# Mutating a minibinder against alligator KLRG1

The starting design is a 65-residue minibinder that lays its first strand alongside a strand of its target, killer cell lectin-like receptor subfamily G member 1 (KLRG1), isoform A, from Alligator mississippiensis. All structures and effects on binding described here are computed predictions, not laboratory measurements.

Target sequence: MEEEVTYADLQIPPPAATAGQCQFCPAGWLWEAGSCFYFSTTKRTWEGSREDCTGRDAQLAAARPGVILANLQQVANTSVFYIGLKEDNPHSGWKFLDGSMLDRQWVKRKSSSYPVCGKLSGSGLSGGQCWESQRWICEQSAAVLQWGPGIVPPTLHRGSVTYVCAGPL

Starting design: MIRLRSIRIEPINGGKKVNITVDYIDIKDGERIPRRMDIPDLEASEFTTKDALDKLIALIEEENR

The two are predicted to dock like this:
């Protein structure tokens, strides 16, 4: 039997092939607020982590204050992860990879030696040495899948990567 | 490089065929250019396989060659 589209409803019969939509992420990634997040199981320097994310068609996670930061903190728990946040010198301020700024109040503790690389744990944001070996978080925007009535949404692959419906629009 | 943003699958001919609209970002030489491709009259059976994304990307790459 080829892959089966499963309707995992409680005791309710599945609806006749209705229209639908979802945001999809690589399997095993966490969906949150329109983005997909990968939590590494290995450790690298900050730059090595950045390169790994690029190879996954992603970037180091921004982990901006709000719902995303709070949820990523819960998932991180006691582990420490590099994110896409860096303070190059005492006068640069904290910058995400897109150049936008983070208010200093959000960074709880940091190294006194520059450059300082952003980290995330259950305790929030901190800064440490960029040459340390740490786990990291990648982020990519979730893509949208929409289908009309009478369509069974396909299983989605790109090379060896399986994509799944992970969140609502 | 092709980064998919949205895929819309609309049934036609009683669901035997589909029209597909793909919005994507074409990433080339550091530039990110949003593009759209419309694929009309595709047999629905060709899109129910597990390699559907690979097929869509191949069509986009052929169009952009």
């Amino acid at each position: 039997m080829e892959e089966e589209v499963t309707y995992a409803d409680l005791q309710i019969p599945p609806p006749a092939a209705t229209a639908g939509q979802c945001q999809f992420c690589p399997a095993g990634w966490l969906w949150e607020a329109g983005s997909c997040f990968y939590f590494s199981t290995t450790k690298r320097t900050w730059e090595g982590s950045r390169e790994d994310c690029t190879g996954r068609d992603a970037q180091l996670a921004a982990a901006r204050p709000g719902v995303i930061l709070a949820n990523l903190q819960q998932v991180a728990n006691t582990s420490v992860f590099y994110i896409g946040l860096k303070e190059d010198n005492p006068h640069s301020g904290w910058k995400f990879l897109d150049g936008s700024m983070l208010d200093r109040q959000w960074v709880k503790r940091k190294s006194s030696s520059y450059p300082v690389c952003g980290k995330l744990s259950g305790s929030g944001l901190s800064g440490g040495q960029c040459w340390e070996s740490q786990r990291w978080i990648c982020e990519q925007s979730a893509a949208v899948l929409q289908w009309g009535p009478g369509i069974v949404p396909p299983t989605l692959h790109r090379g060896s990567v399986t994509y799944v419906c992970a969140g609502p629009l | 490089m092709i980064r998919l943003r949205s895929i819309r699958i609309e049934p036609i001919n009683g669901g035997k065929k589909v029209n597909i609209t793909v919005d994507y970002i074409d990433i080339k030489d550091g530039e990110r250019i949003p593009r759209r491709m419309d694929i009309p009259d595709l047999e629905a059976s060709e899109f129910t396989t597990k390699d559907a994304l690979d097929k869509l990307i191949a069509l986009i790459e052929e169009e952009n060659r």

Binder residues R5, I7 and I9 pair through their backbones with target V144, Q146 and G148. Near one end of this strand, binder R3 forms a salt bridge with target D57; at the other, binder P11 rests on a target loop. The binder's first helix touches target P154, while its second helix and the preceding loop lie against the segment around target H157 and R158.

Each variant carries one binder mutation and is compared with the incumbent, the best design so far.

## R to D at position 8

Binder R8, in the first strand, lies against target Q146. Following the change to D, the complex shows impaired predicted binding. D8 only grazes Q146, probably because aspartate is too short to cover the glutamine as arginine does. The starting design remains the incumbent.

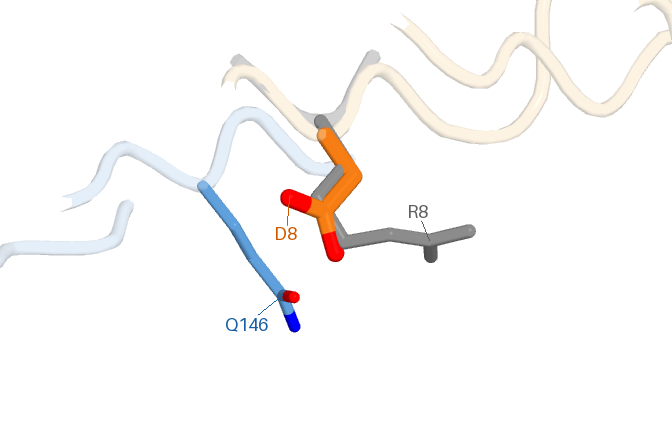
R to D at position 8, with the old side chain in gray, the new one in orange and target Q146 in blue. Dashes in these pictures mark polar contacts in a single prediction; the discussion ignores those that don't recur across predictions.

## R to K at position 5

Binder R5 pairs through its backbone with target V144. Predicted binding after the change to K remains comparable. K5 keeps the pairing, although binder I9 loses contact with target P154. Another long, positive side chain seems to serve about equally well, and the incumbent keeps R5.

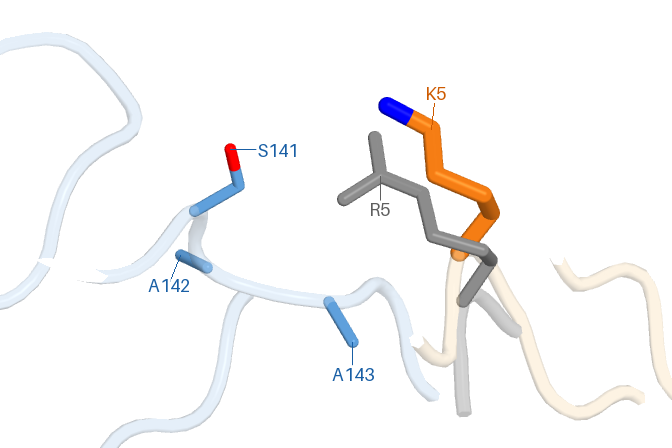
R to K at position 5, beside target S141, A142 and A143.

## R to I at position 3

Binder R3 offers its positive charge to D57, in a target loop. With I in its place, the prediction is a worse binder. I3 finds no lasting partner on the target, and binder I9 loses contact with target I151. The likely cost is the salt bridge, which a hydrocarbon side chain cannot make. R3 stays.

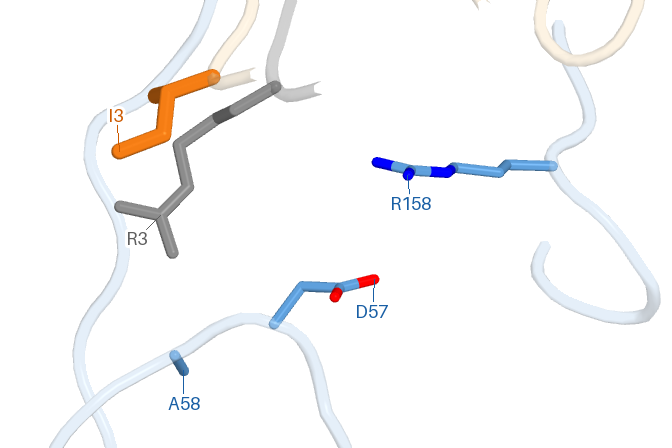
R to I at position 3, with target D57, A58 and R158.

## D to Y at position 54

Binder D54, in the second helix, shares a backbone hydrogen bond with target H157, touches R158 and hydrogen-bonds to the backbone of G159. Following the change to Y, the complex shows severely impaired predicted binding. The variant cannot be placed reliably on the target. A bulky ring plausibly does not fit where a short carboxylate approaches the target backbone, and D54 is retained.

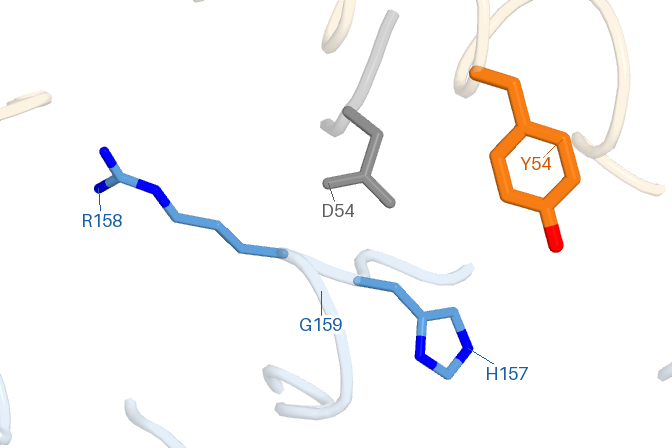
D to Y at position 54, with the variant laid onto the earlier design's pose near target H157, R158 and G159.

## K to E at position 50

Binder K50, in the loop before the second helix, rests against target H157. Predicted binding after the change to E improves. E50 still touches H157, and binder M1 gains a contact with target D57. A negative charge may better suit the neighborhood of target H157 and R158, but no new salt bridge appears, so the contacts leave the cause uncertain. This variant becomes the incumbent, and E50 is carried forward.

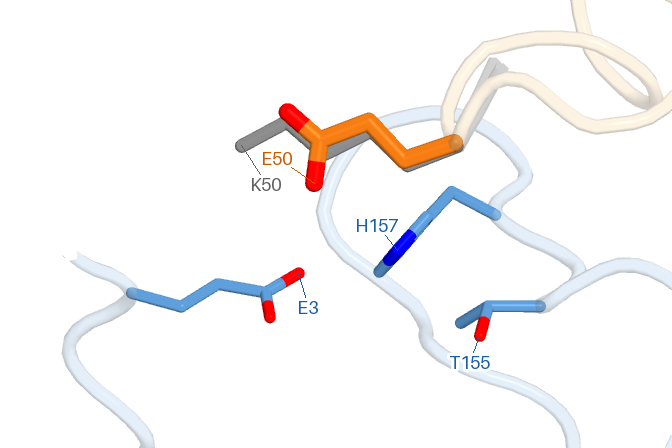
K to E at position 50, with target E3, T155 and H157.

## P to V at position 11

Binder P11 nestles against the target loop residues G148, P149 and I151. Valine here gives a much worse binder in the prediction, with no dependable bound arrangement. Proline's compact ring and constrained backbone probably fit this loop in a way that a similarly sized hydrophobic residue cannot copy. P11 stays.

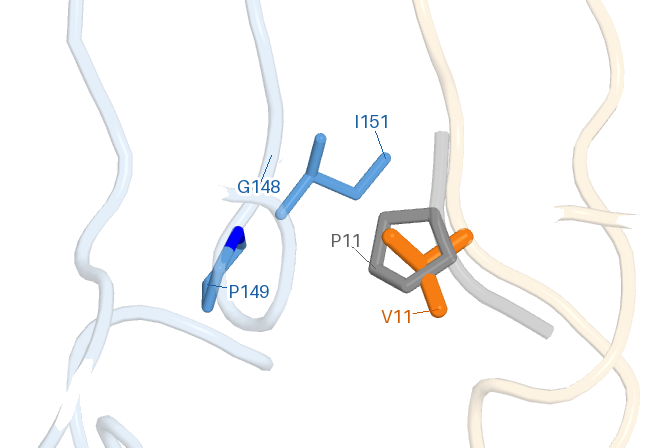
P to V at position 11, beside target G148, P149 and I151.

## I to P at position 9

In the incumbent, binder I9 pairs with the backbone of target Q146 and G148, while its side chain meets W147, I151 and P154. Following the change to P, the complex shows greatly impaired predicted binding. No trustworthy placement emerges. Proline lacks the amide hydrogen used in strand pairing and has less reach, so it likely disrupts both roles of I9. The mutation is dropped.

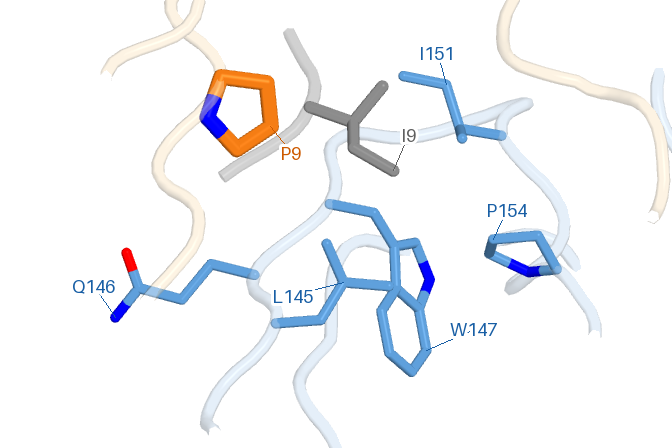
I to P at position 9, among target L145, Q146, W147, I151 and P154.

## I to K at position 9

Binder I9 occupies the nonpolar patch formed by target W147, I151 and P154. Predicted binding after the change to K deteriorates sharply, and the binder's position becomes uncertain. Lysine can make normal backbone hydrogen bonds, which points to the side chain: burying a charge among these residues is probably costly. The incumbent is unchanged.

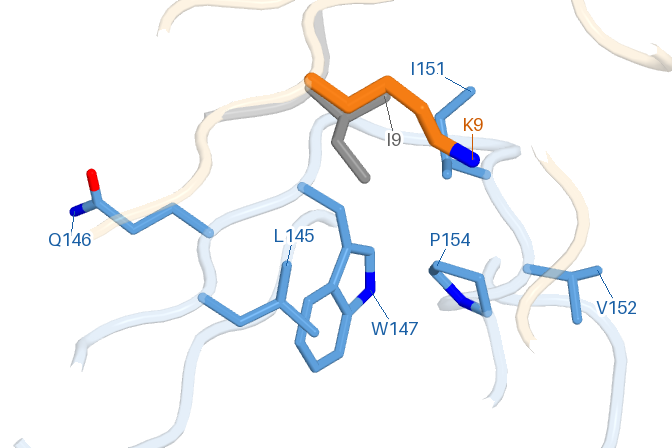
I to K at position 9, with the variant laid onto the earlier design's pose near target W147, I151, V152 and P154.

## I to V at position 9

Binder I9 reaches target W147, I151 and P154, and valine has the same branching with one carbon fewer. The predicted result is a much worse binder. V9 preserves the backbone pairing and the W147 contact but no longer reaches I151 or P154. Together with the proline and lysine variants, this suggests that the site needs a side chain both nonpolar and large enough to span the patch. I9 stays.

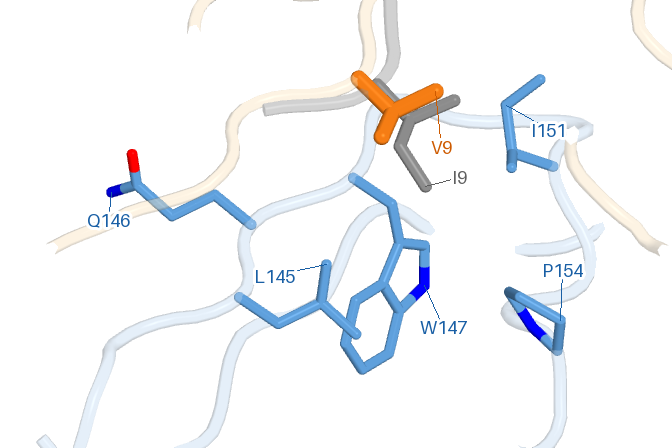
I to V at position 9, with target L145, Q146, W147, I151 and P154.

## I to Y at position 7

Binder I7 pairs with the backbone of target V144 and Q146 and leans on L145. Following the change to Y, the complex shows strongly impaired predicted binding. Y7 keeps those contacts and adds target L156, while binder E50 gains hydrogen bonds to target H157. However, binder I9 loses target W147 and I151, and binder M1 leaves target D57. The larger ring may lever the strand away from packing that matters more than the additions. I7 is retained.

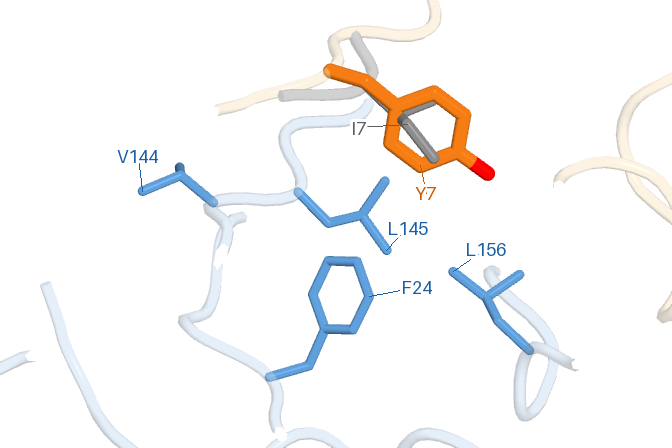
I to Y at position 7, with target F24, V144, L145 and L156.

## S to Y at position 6

Binder S6 sits on the opposite face of the strand from I7 and touches target V144. Predicted binding after the change to Y deteriorates greatly. Y6 touches both V144 and Q146 and hydrogen-bonds to the latter. Binder I9 gains target L145, but binder F47 loses target P154. A shift of the first helix could be responsible, though the contacts do not readily explain so large a loss. S6 stays.

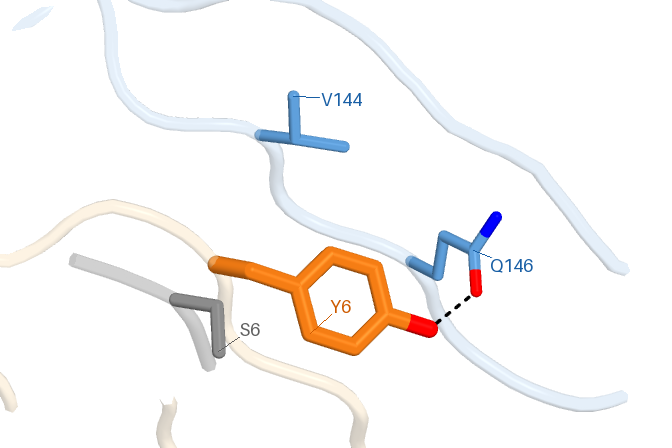
S to Y at position 6, beside target V144 and Q146.

## R to H at position 8

Binder R8 still lies against target Q146. Histidine in its place makes a worse binder in the prediction. H8 also touches Q146, so contact alone does not account for the difference. As with aspartate, the missing feature may be arginine's length or its dependable positive charge. The incumbent keeps R8.

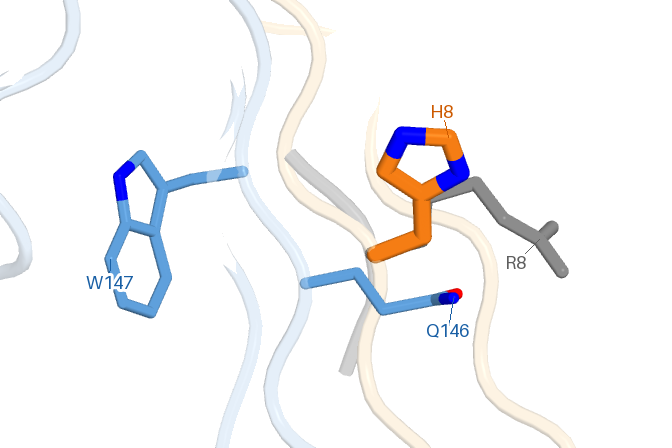
R to H at position 8, with target Q146 and W147.

## I to V at position 57

Binder I57, in the second helix, presses against target R158. Following the change to V, the complex shows improved predicted binding. V57 maintains that contact, binder R5 gains a hydrogen bond to the backbone of target A142, and binder S6 leaves target V144. The smaller side chain may let the binder settle more favorably while still covering the arginine. This variant, carrying E50 and V57, becomes the incumbent.

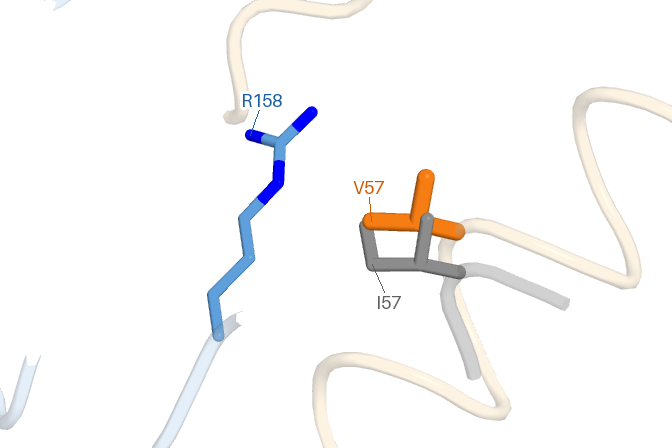
I to V at position 57, beside target R158.

## R to D at position 8, alongside E50 and V57

In the new incumbent, binder R8 hydrogen-bonds to target Q146. Predicted binding after the change to D deteriorates severely, leaving no reliable placement. The penalty is larger than in the starting design, perhaps because the short, acidic residue now removes a hydrogen bond. The cost of a mutation can thus depend on the rest of the sequence. R8 stays.

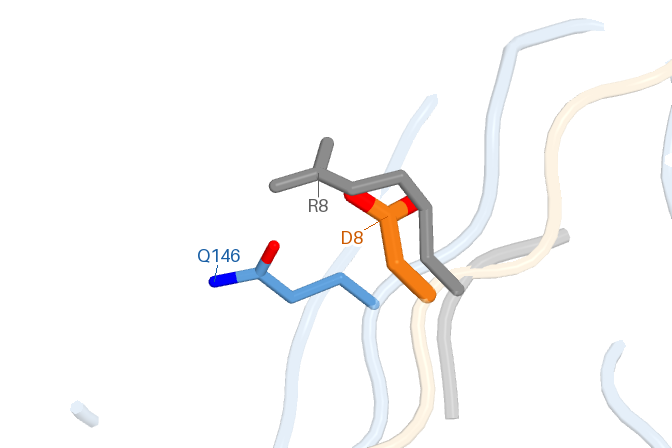
R to D at position 8, beside target Q146.

## I to P at position 2

Binder I2, at the start of the first strand, hydrogen-bonds through its backbone to target R158. With P here, the prediction is a much worse binder. P2 keeps that bond, so the contacts do not explain the result. Proline may strain the strand or weaken the binder's own fold. I2 is retained.

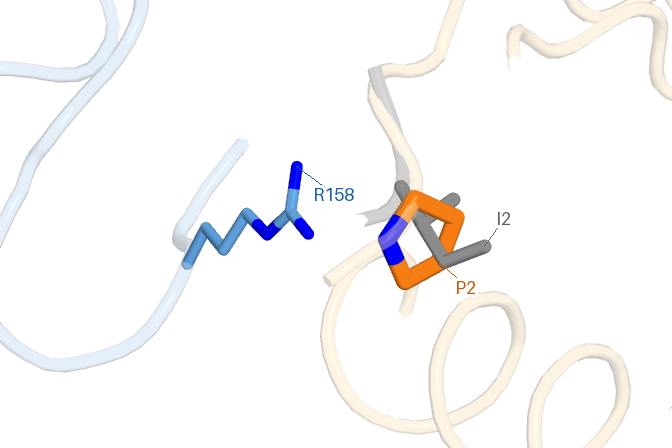
I to P at position 2, with target R158.

## V to E at position 57

Binder V57 offers a nonpolar surface to target R158. Following the change to E, the complex shows impaired predicted binding. E57 forms a salt bridge with R158, and binder R3 adds contacts with target D57 and Q140. However, binder I2 loses its bond to target R158, binder P11 loses target P149, and binder E50 loses target H157. The new charge pair may draw the arginine out of a more useful arrangement. V57 stays.

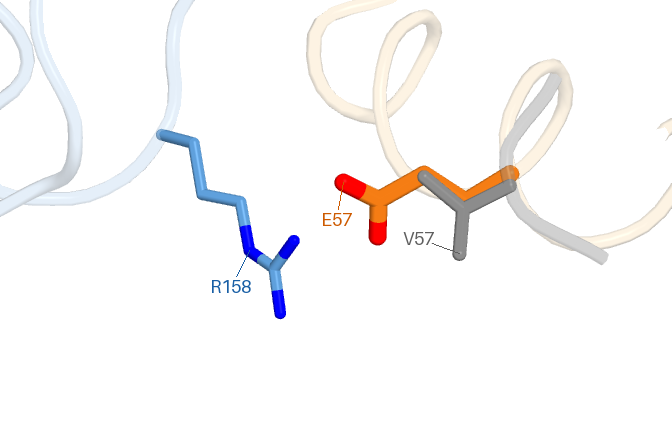
V to E at position 57, with the old binder laid onto the new pose beside target R158.

## R to P at position 5

Binder R5 now hydrogen-bonds to the backbone of target A142 as well as pairing with V144. Predicted binding after the change to P deteriorates steeply. P5 retains a backbone bond with V144 but loses A142. Binder E50 also leaves target H157, while binder R3 adds packing against target D57. Since lysine is tolerated here in the starting design, the likely problem is proline's rigid backbone or the loss of a long, positive side chain. The incumbent keeps R5.

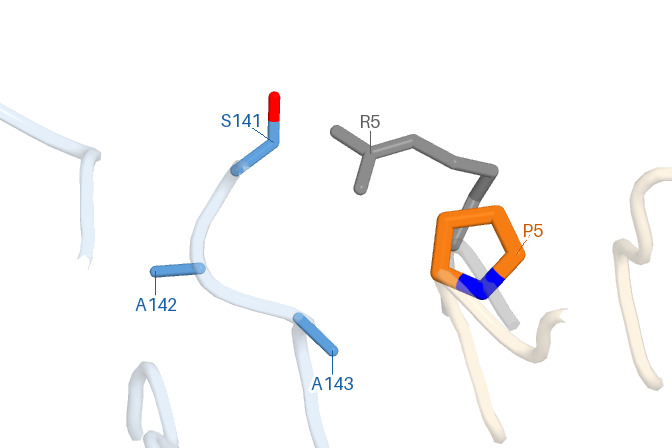
R to P at position 5, with target S141, A142 and A143.

## P to V at position 11, alongside E50 and V57

Binder P11 continues to meet target G148, P149 and I151. Valine again yields a much worse binder in the prediction. V11 touches only I151, binder R5 loses its bond to target A142, and binder I9 loses target P154. Both tests of this mutation suggest that proline helps seat the strand against the target loop. P11 stays.

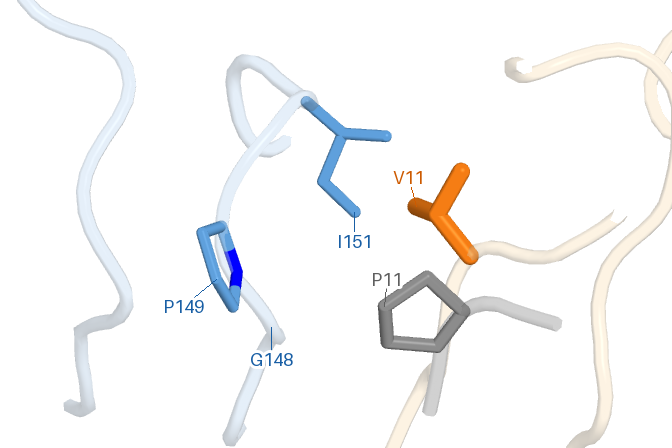
P to V at position 11, with target G148, P149 and I151.

## The final design and what the target wants

The best design carries K to E at position 50 and I to V at position 57. It is predicted to bind far better than the starting design, and its interface is modelled with confidence.

Final design: MIRLRSIRIEPINGGKKVNITVDYIDIKDGERIPRRMDIPDLEASEFTTEDALDKLVALIEEENR

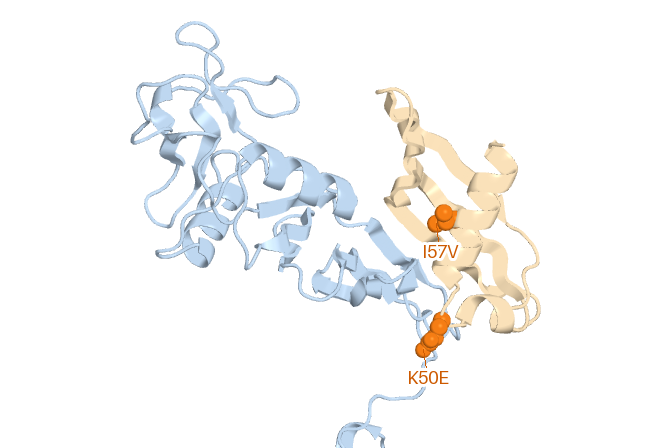
The whole final complex, with the target in pale blue, the binder in pale orange and the side chains that differ from the start as orange spheres.

The predictions favor a binder strand that pairs with target V144, Q146 and G148 through positions 5, 7 and 9. On that strand they favor isoleucine at 7 against target L145, isoleucine at 9 spanning target W147, I151 and P154, and proline at 11 against the target loop. Arginine is preferred at 3 for target D57 and at 8 for target Q146, while either arginine or lysine appears to serve at 5.

Around target H157 to G159, the predictions favor glutamate at binder position 50, aspartate at 54 and a small nonpolar valine at 57. Binder F47, A52 and L53 supply further packing, although no variant tests them.

The changes to avoid, by these predictions, are proline at binder positions 2, 5 or 9, a bulky tyrosine at 6, 7 or 54, a shorter or charged residue at 9, valine at 11 and glutamate at 57. An added hydrogen bond or salt bridge is no assurance of better predicted binding, particularly when existing contacts are lost elsewhere.